The target is the divalent-cation tolerance protein CutA.

Target sequence: MNDFNHVLIMVTAADNEEARLIAKVLLEQKKAACVSIMDGMNSSYWWKGGIENATESLLMVKTQAGLLGVVVETVREIHSYDNPEIIALPVIGGSEAYFEWLDESLEAKADEPAAP

Starting binder sequence: SEAAVKAAQRRAEKALREFLRLRKRLKKFPKLLGRQARKGGMTREEAEGIVASFARKVEAARAEAIRQMQEFYRVTRDPDLRREALEGIRIASQ

Predicted structure:
């Protein structure tokens, strides 16, 4: 019913080094066109009757909807958590020029497309 | 105070939990990165470097767990809690 060509995949990584590893693997294997990393995310959660905080990193993975499955599998294989947070959101619209760049980036072989 | 002891205990327990998680991960990490290298984009040398970097992270987490357990030991006079702190140091040292 709702067909979406692109997805934004949000991944929480334990730290910046893990986030960079995940991004590197996804980009080099052409499973994502762009990965943005935001450090300094404070996560609050319950643990043994108390609230704990951790400083984590957020990855925003931009890719084609058809690649969601392989991205999830790849992230699960690399991630240090046993049950990592991986949540996909459909991209309902945006800049057509950006989406064209995104698709070209995932199809490029010998020549890299210009960054957006 | 009891609040200070409890805070030190929570920090020490968290640090040990994080070390144990990373140590468990390190045991499987070389095979995982070897698979990713075969899928492309990464040389064998790059994968080995990443494993070495992760091993250093595990050692840093070990040191932090020991440091926090030593602080926990220092701030309490309760013999049972001191024994717990020493046990945490022993576990982190393995």
């Amino acid at each position: 019913m709702n067909d979406f060509n692109h997805v934004l995949i949000m991944v929480t990584a334990a730290d910046n080094e893990e986030a960079r590893l995940i991004a590197k693997v996804l980009l080099e294997q052409k499973k994502a066109a762009c990965v943005s990393i935001m450090d300094g995310m404070n996560s609050s959660y319950w643990w043994k009757g108390g609230i704990e905080n951790a400083t984590e990193s957020l990855l925003m993975v931009k890719t084609q909807a058809g690649l969601l499955g392989v991205v999830v599998e790849t992230v699960r294989e690399i991630h240090s958590y046993d049950n990592p947070e991986i949540i996909a959101l459909p991209v309902i619209g945006g800049s057509e020029a950006y989406f064209e760049w995104l698709d070209e980036s995932l199809e490029a072989k010998a020549d890299e497309p210009a960054a957006p | 105070s009891e609040a200070a002891v409890k805070a030190a205990q929570r920090r020490a327990e968290k640090a040990l939990r994080e070390f144990l998680r990373l140590r468990k991960r390190l045991k499987k990490f070389p095979k995982l990165l070897g698979r990713q290298a075969r899928k492309g984009g990464m040389t064998r040398e790059e994968a080995e470097g990443i494993v070495a970097s992760f091993a250093r992270k595990v050692e840093a987490a070990r040191a932090e767990a020991i440091r926090q357990m030593q602080e926990f030991y220092r701030v309490t006079r309760d013999p049972d809690l001191r024994r717990e702190a020493l046990e945490g140091i022993r576990i982190a040292s393995q």

Every structure and every effect on binding described here is a computer prediction, not a measurement.

## Variant 1: R25W

R25, in the binder's first helix, hydrogen-bonds to the backbone of target I78 and H79 and lies against I78 and S80. Per the model, R25W probably boosts affinity greatly. The tryptophan keeps the I78 backbone bond and the S80 contact, while binder M42 and F54 gain contacts with target K24 and E17, and L32 and L33 lose theirs. The rigid ring may seat the whole binder differently. This variant becomes the template, the design that receives further edits.

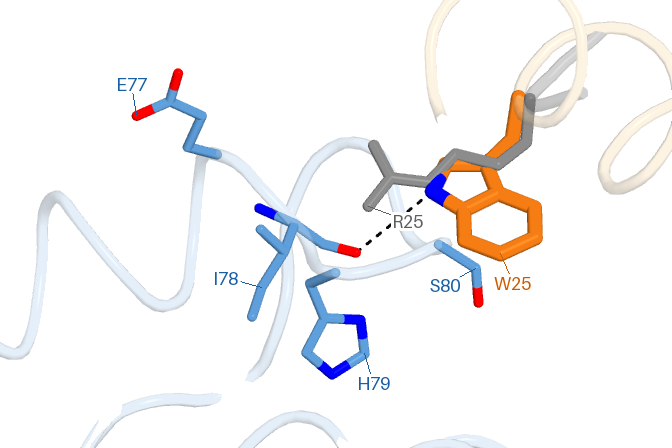
R25W beside target E77, I78, H79 and S80, with the old side chain gray, the new one orange and target residues blue. Only one of the repeated predictions is pictured each time, with dashes for its possible hydrogen bonds; the text goes by what most predictions agree on, which may be fewer bonds.

## Variant 2: I50K

Binder I50, in the second helix, rests on target L21. Set against the template, I50K is predicted to bind far more weakly. The model cannot place this variant reliably, plausibly because a charged lysine is costly to bury against leucine. I50 stays.

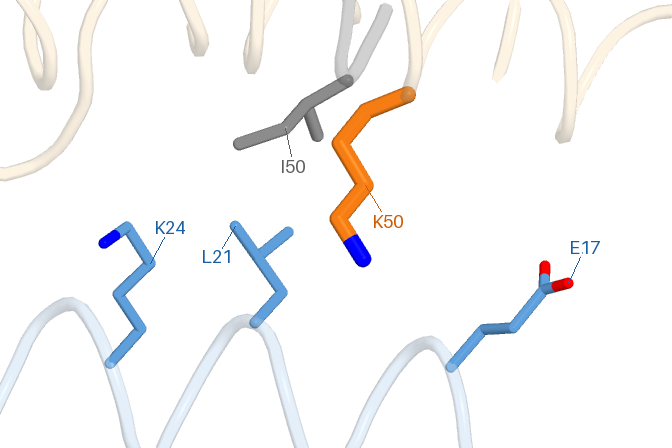
I50K with target E17, L21 and K24.

## Variant 3: Q36Y

Binder Q36, late in the first helix, touches target V25 and hydrogen-bonds to Q29 and E77. With Q36Y in place, predicted binding is weaker than the template's. The tyrosine lies against target V25, Q29, T74 and I78 and bonds to E77, but the hydrogen bonding to Q29 is gone. The added packing apparently does not repay that loss here, and the edit is dropped.

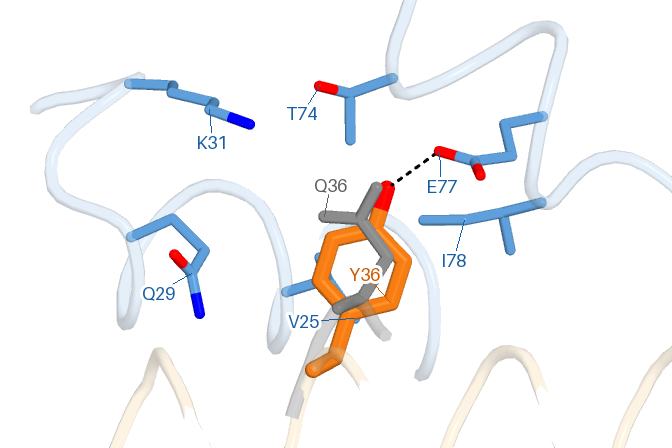
Q36Y among target V25, Q29, T74, E77 and I78.

## Variant 4: R21L

In the first helix, binder R21 hydrogen-bonds to target S80 and leans on Y81. The model indicates that R21L probably lowers affinity sharply. No dependable bound arrangement emerges. Leucine has neither arginine's reach nor its hydrogen-bonding tip, and either could matter. R21 is retained.

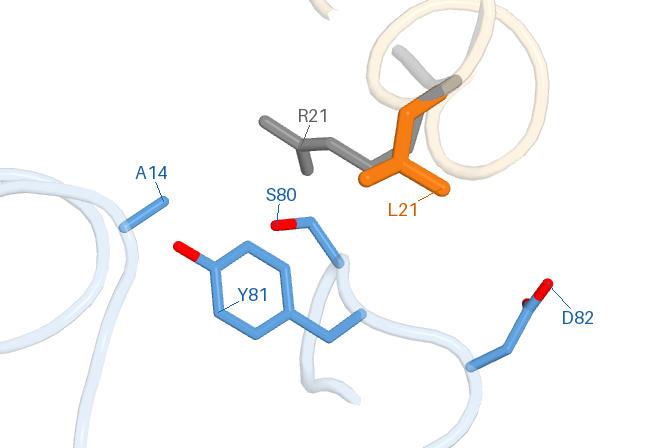
R21L, laid onto the earlier design's pose, near target A14, S80, Y81 and D82.

## Variant 5: R21H+L22F+L33A

All three sites lie in the binder's first helix: R21 engages target S80 and Y81, L22 grazes S80, and L33 grazes target L21. Compared with the template, R21H+L22F+L33A has far inferior predicted binding and is discarded. The model finds no convincing way to dock it. Losing R21 could be enough, but the edits' separate effects are unknown.

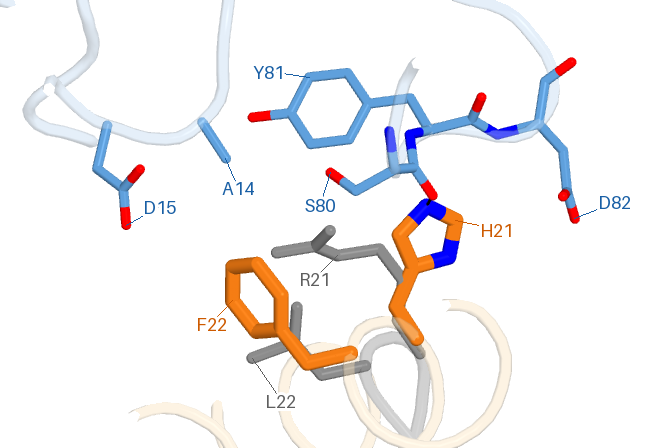
R21H and L22F near target A14, D15, S80, Y81 and D82.

## Variant 6: F29L+G41V+F54V

Binder F29, in the first helix, contacts target L21. Binder G41, in the loop, just reaches target E28, and F54, in the second helix, covers target E17, E18 and L21. With F29L+G41V+F54V in place, predicted binding is much stronger, and this becomes the template.

V41 nestles against target K24, V25, E28 and Q29, while L29 has no lasting contact and V54 only brushes E17. Binder K24 gains a salt bridge to target D82, and binder W25 and L32 meet target E18 and I78, respectively. Binder Q36 loses its bond to target E77 and its backbone bond to Q29. Filling space at the loop while trimming two bulky rings may improve the fit, though no single edit can take the credit.

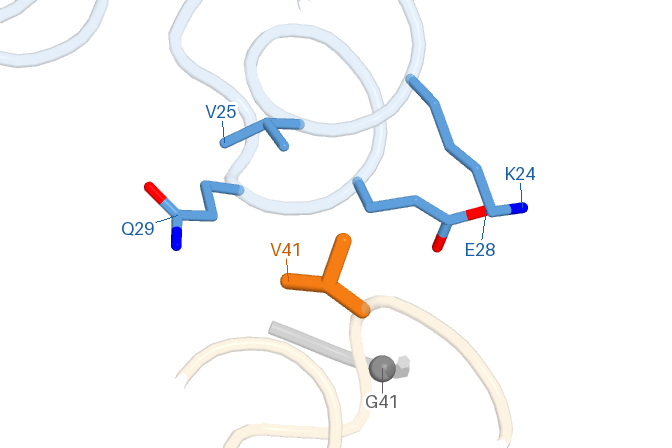
G41V against target K24, V25, E28 and Q29.

## Variant 7: E2R

E2, at the start of the binder's first helix, makes no consistent target contact. Per the model, E2R probably does not alter affinity. The arginine finds no partner either, which likely explains why reversing the charge matters so little. The template is unchanged.

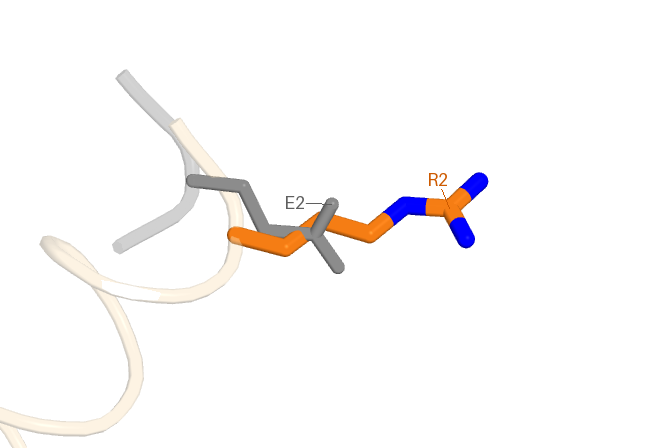
E2R, with no target residue close enough to draw.

## Variant 8: K57R

Binder K57, in the second helix, forms salt bridges with target D15 and E17. Set against the template, K57R is computed to bind less well, so lysine stays. Arginine makes the same bridges, and the contacts do not explain the difference.

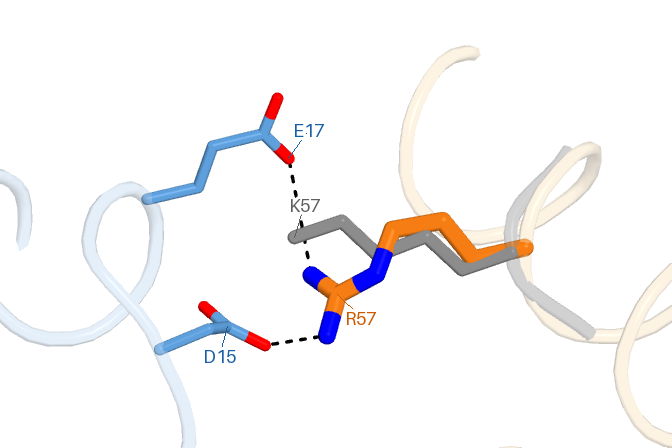
K57R facing target D15 and E17.

## Variant 9: R17E+R35K+V41E

In the binder's first helix, R17 lies on target W47 and pairs with E52, while R35 pairs with target E77. The loop's V41 contacts target K24, V25, E28 and Q29. With R17E+R35K+V41E in place, modelled binding is weaker, and the template stands.

Binder E17 hydrogen-bonds to target W47, and binder R10 takes over the E52 bridge. However, K35 lets go of E77, and E41 touches only target E28, another acid. Those losses are plausible causes, although this variant cannot separate them.

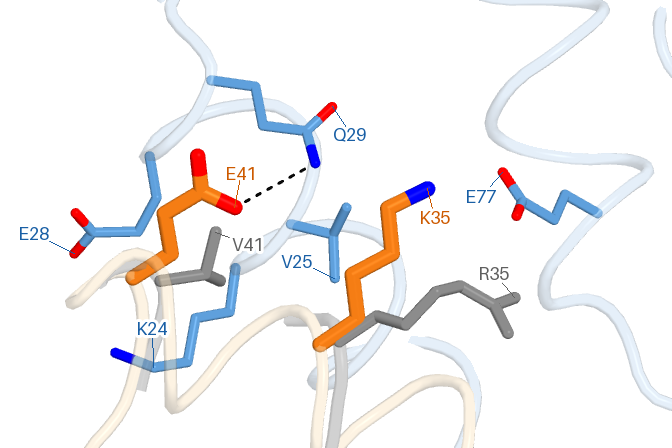
V41E and R35K with target K24, V25, E28, Q29 and E77.

## Variant 10: L33K

In the current template, L33 of the first helix sits against target L21. According to the model, L33K probably lowers affinity by a wide margin. The lysine holds no stable contact, and a new salt bridge from binder E46 to target K24 does not compensate. As with I50K, the surface around L21 seems to need a nonpolar partner. L33 is kept.

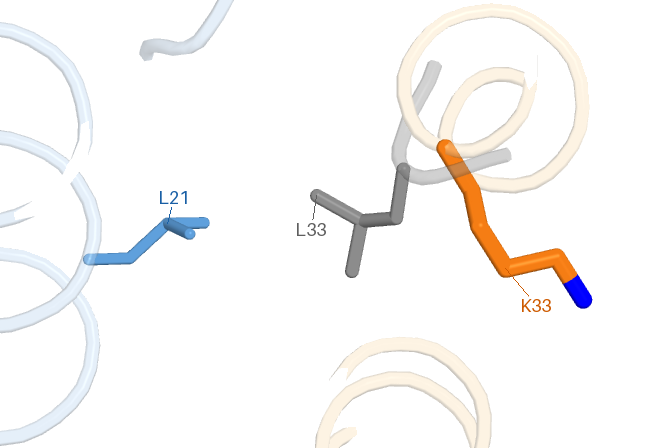
L33K next to target L21.

## Variant 11: Q36Y

Binder Q36 now touches target V25 and hydrogen-bonds to Q29 alone. Against this template, Q36Y shows superior predicted binding and is carried forward. The tyrosine presses on target V25 and I78 and hydrogen-bonds to E77.

The same edit was unfavorable in variant 3, where glutamine also had the E77 bond and a backbone bond to Q29. With those already gone, tyrosine probably has less to displace and more to add. An edit's value can change with its surroundings.

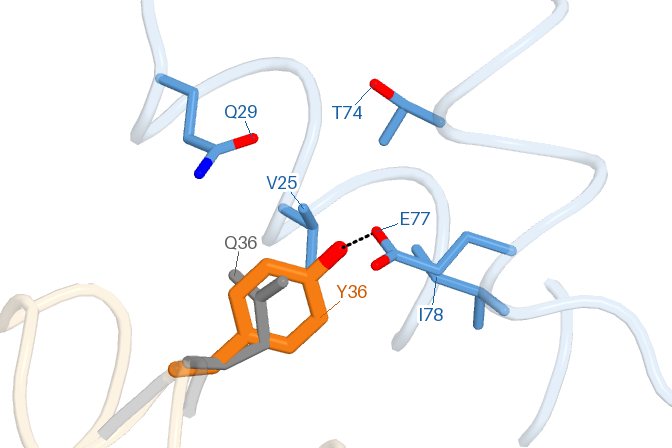
Q36Y beside target V25, Q29, T74, E77 and I78.

## Variant 12: K14V+V41H+E46N

Binder K14, in the first helix, lies along target E52 and bonds to the N53 backbone. V41 contacts target V25, E28 and Q29, and binder E46, in the second helix, skims target K24. With K14V+V41H+E46N in place, binding is expected to be weaker, and the edits are set aside.

V14 touches target W47 but cannot supply the N53 bond, H41 misses V25, and N46 remains marginal. Binder R17 also trades its E52 bridge for a hydrogen bond to target Y45. Any of these losses could contribute.

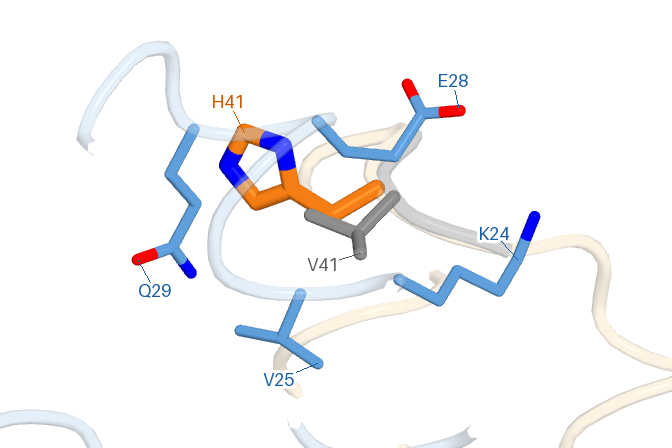
V41H near target K24, V25, E28 and Q29.

## Variant 13: R10E

Binder R10, early in the first helix, only brushes target W47, K48 and G50. Per the model, R10E probably leaves affinity as it is. The glutamate makes no persistent contact, suggesting that those glancing touches add little. The template keeps R10.

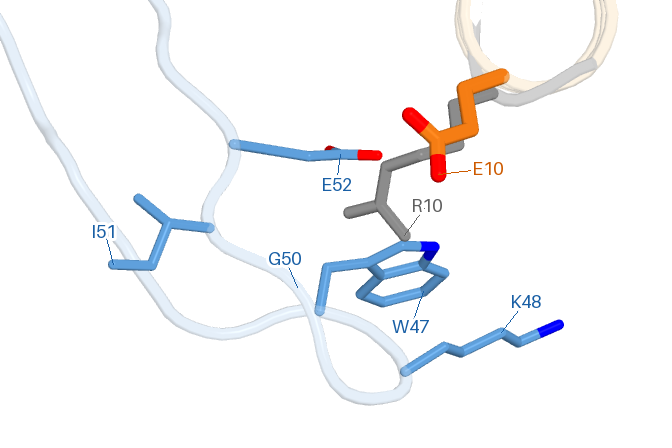
R10E with target W47, K48, G50, I51 and E52.

## Variant 14: W25R

Binder W25 rests against target E18 and S80 and bonds to the I78 backbone. Set against the template, W25R, which restores the starting residue, has inferior predicted binding. Arginine keeps these contacts and even adds a salt bridge to E18, but binder K28 loses its bond to the target H79 backbone. The ring's shape may be worth more here than a charge pair, and W25 stays.

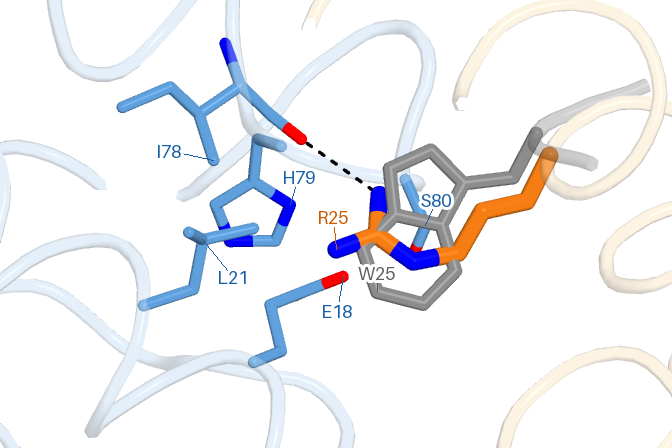
W25R among target E18, L21, I78, H79 and S80.

## Variant 15: R21S

Binder R21 hydrogen-bonds to target S80 and lies across S80 and Y81. With R21S in place, predicted binding is weaker than the template's. Serine scarcely reaches S80, so a polar group on a short side chain seems insufficient. The edit is not kept.

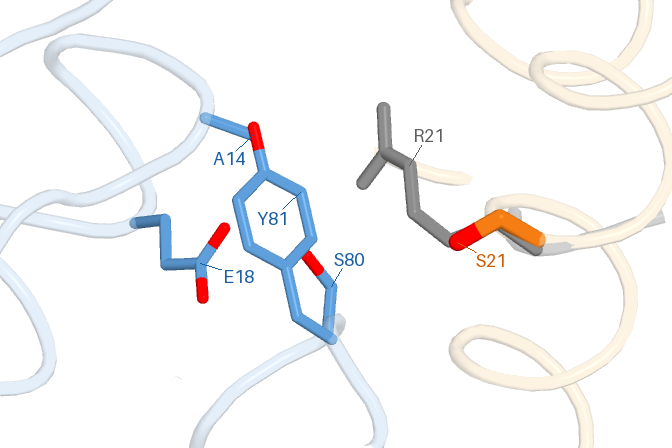
R21S near target A14, E18, S80 and Y81.

## Variant 16: R21F

R21F puts an aromatic ring in place of the same binder arginine, the partner of target S80 and Y81. The model suggests that it probably lowers affinity severely. Phenylalanine finds no lasting contact, and binder K14 loses its bond to target N53. Like leucine, it fares worse than serine, perhaps because nonpolar bulk disturbs the fit as well as removing the hydrogen bond. R21 remains.

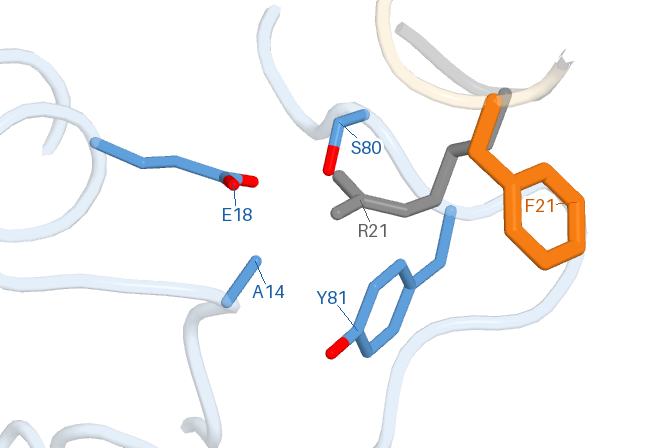
R21F near target A14, E18, S80 and Y81.

## Variant 17: T43S

T43, in the binder's loop, has no regular contact with the target. In predicted binding, T43S is indistinguishable from the template and is not adopted. Serine also stays clear of the target, and a new contact between binder E46 and target K24 appears to count for little.

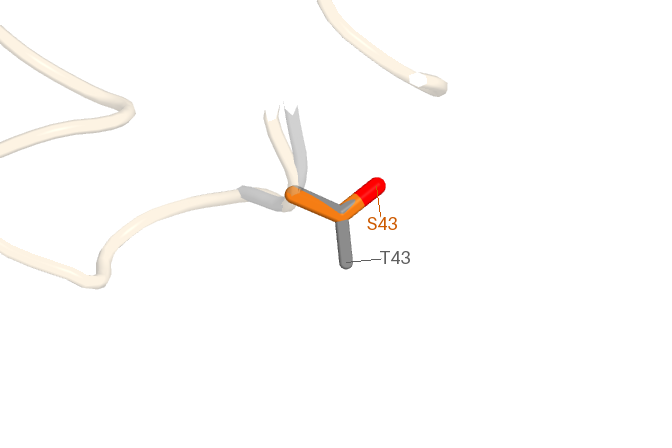
T43S, with no target residue near enough to show.

## Variant 18: R17E

Binder R17 lies on target W47 and forms a salt bridge with E52. With R17E alone in place, modelled binding is about the same, and the template is retained. The glutamate still rests on W47 and hydrogen-bonds to it. Binder R10 picks up W47 and E52, and binder E13 pairs with target K48, so neighbors seem to compensate. This points toward R35K, V41E or both as the liability in variant 9.

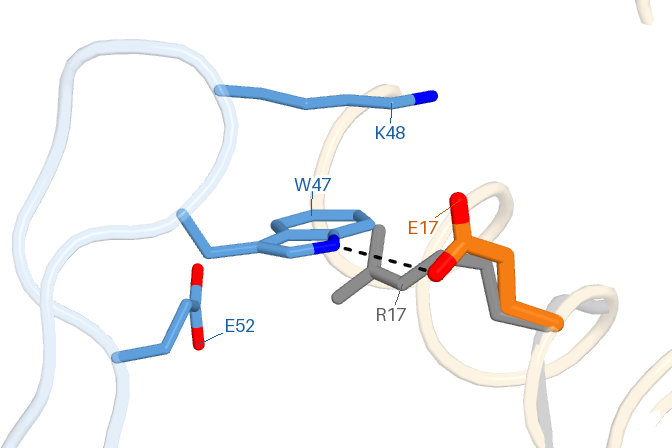
R17E beside target W47, K48 and E52.

## Variant 19: R17K+K24T+L32V

Along the binder's first helix, R17 engages target W47 and E52, K24 pairs with target D82, and L32 touches target E77 and I78. Per the model, R17K+K24T+L32V probably lowers affinity, so the template stands. K17 keeps W47 while binder R10 takes over E52, but T24 loses D82 and the shorter V32 loses I78. Since position 17 tolerates even a charge reversal, the other two edits are the likelier causes.

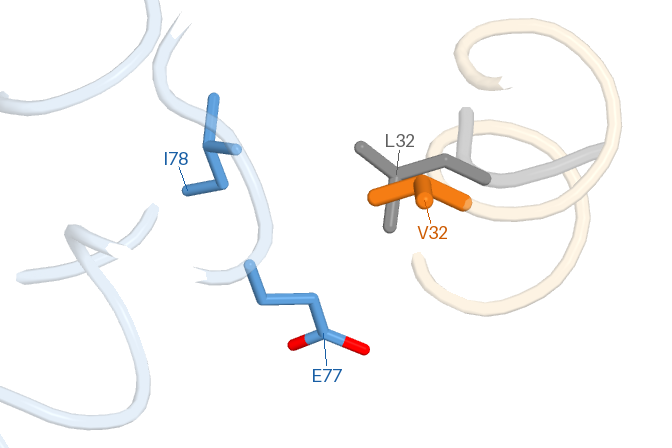
L32V with target E77 and I78.

## What the predictions favor

The best design overall is variant 11, which carries R25W+F29L+Q36Y+G41V+F54V and is predicted to bind far more strongly than the starting binder.

Final binder sequence: SEAAVKAAQRRAEKALREFLRLRKWLKKLPKLLGRYARKGVMTREEAEGIVASVARKVEAARAEAIRQMQEFYRVTRDPDLRREALEGIRIASQ

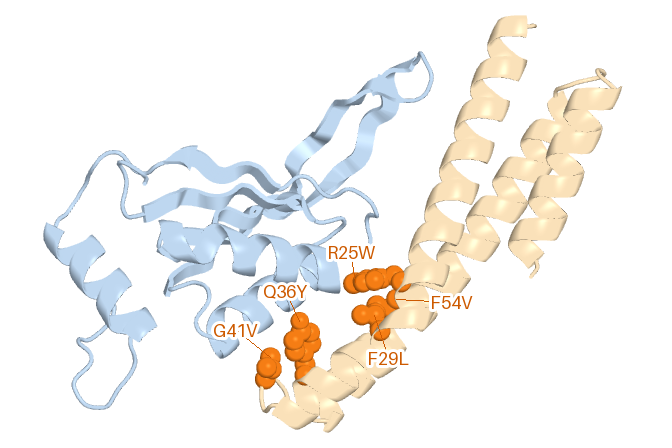
The final complex, with the target pale blue, the binder pale orange and side chains that differ from the start as orange spheres.

Against CutA, the predictions favor a first helix that grips the target from E77 to D82. Binder position 21 prefers arginine, which reaches target S80 and Y81 and donates a hydrogen bond. Position 25 prefers tryptophan to arginine. Tyrosine at 36 spans target V25, E77 and I78, though it helps only on the template carrying F29L+G41V+F54V.

Around target L21 and V25, the model favors aliphatic side chains: binder L33 and I50, and V41 in combination with the smaller L29 and V54. Basic residues meet the surrounding acids, with binder K57 pairing with target D15 and E17, binder K24 with D82, and binder R35 with E77. The last two, like the packing of binder L32 and the bond from K14 to target N53, are supported only by combined edits. Binder positions 2, 10, 17 and 43 tolerate the single edits tried.

For predicted affinity, the main things to avoid are replacing binder R21 and putting lysine against target L21. Even a conservative swap such as K57R can carry a cost, and an added salt bridge is no guarantee of a gain.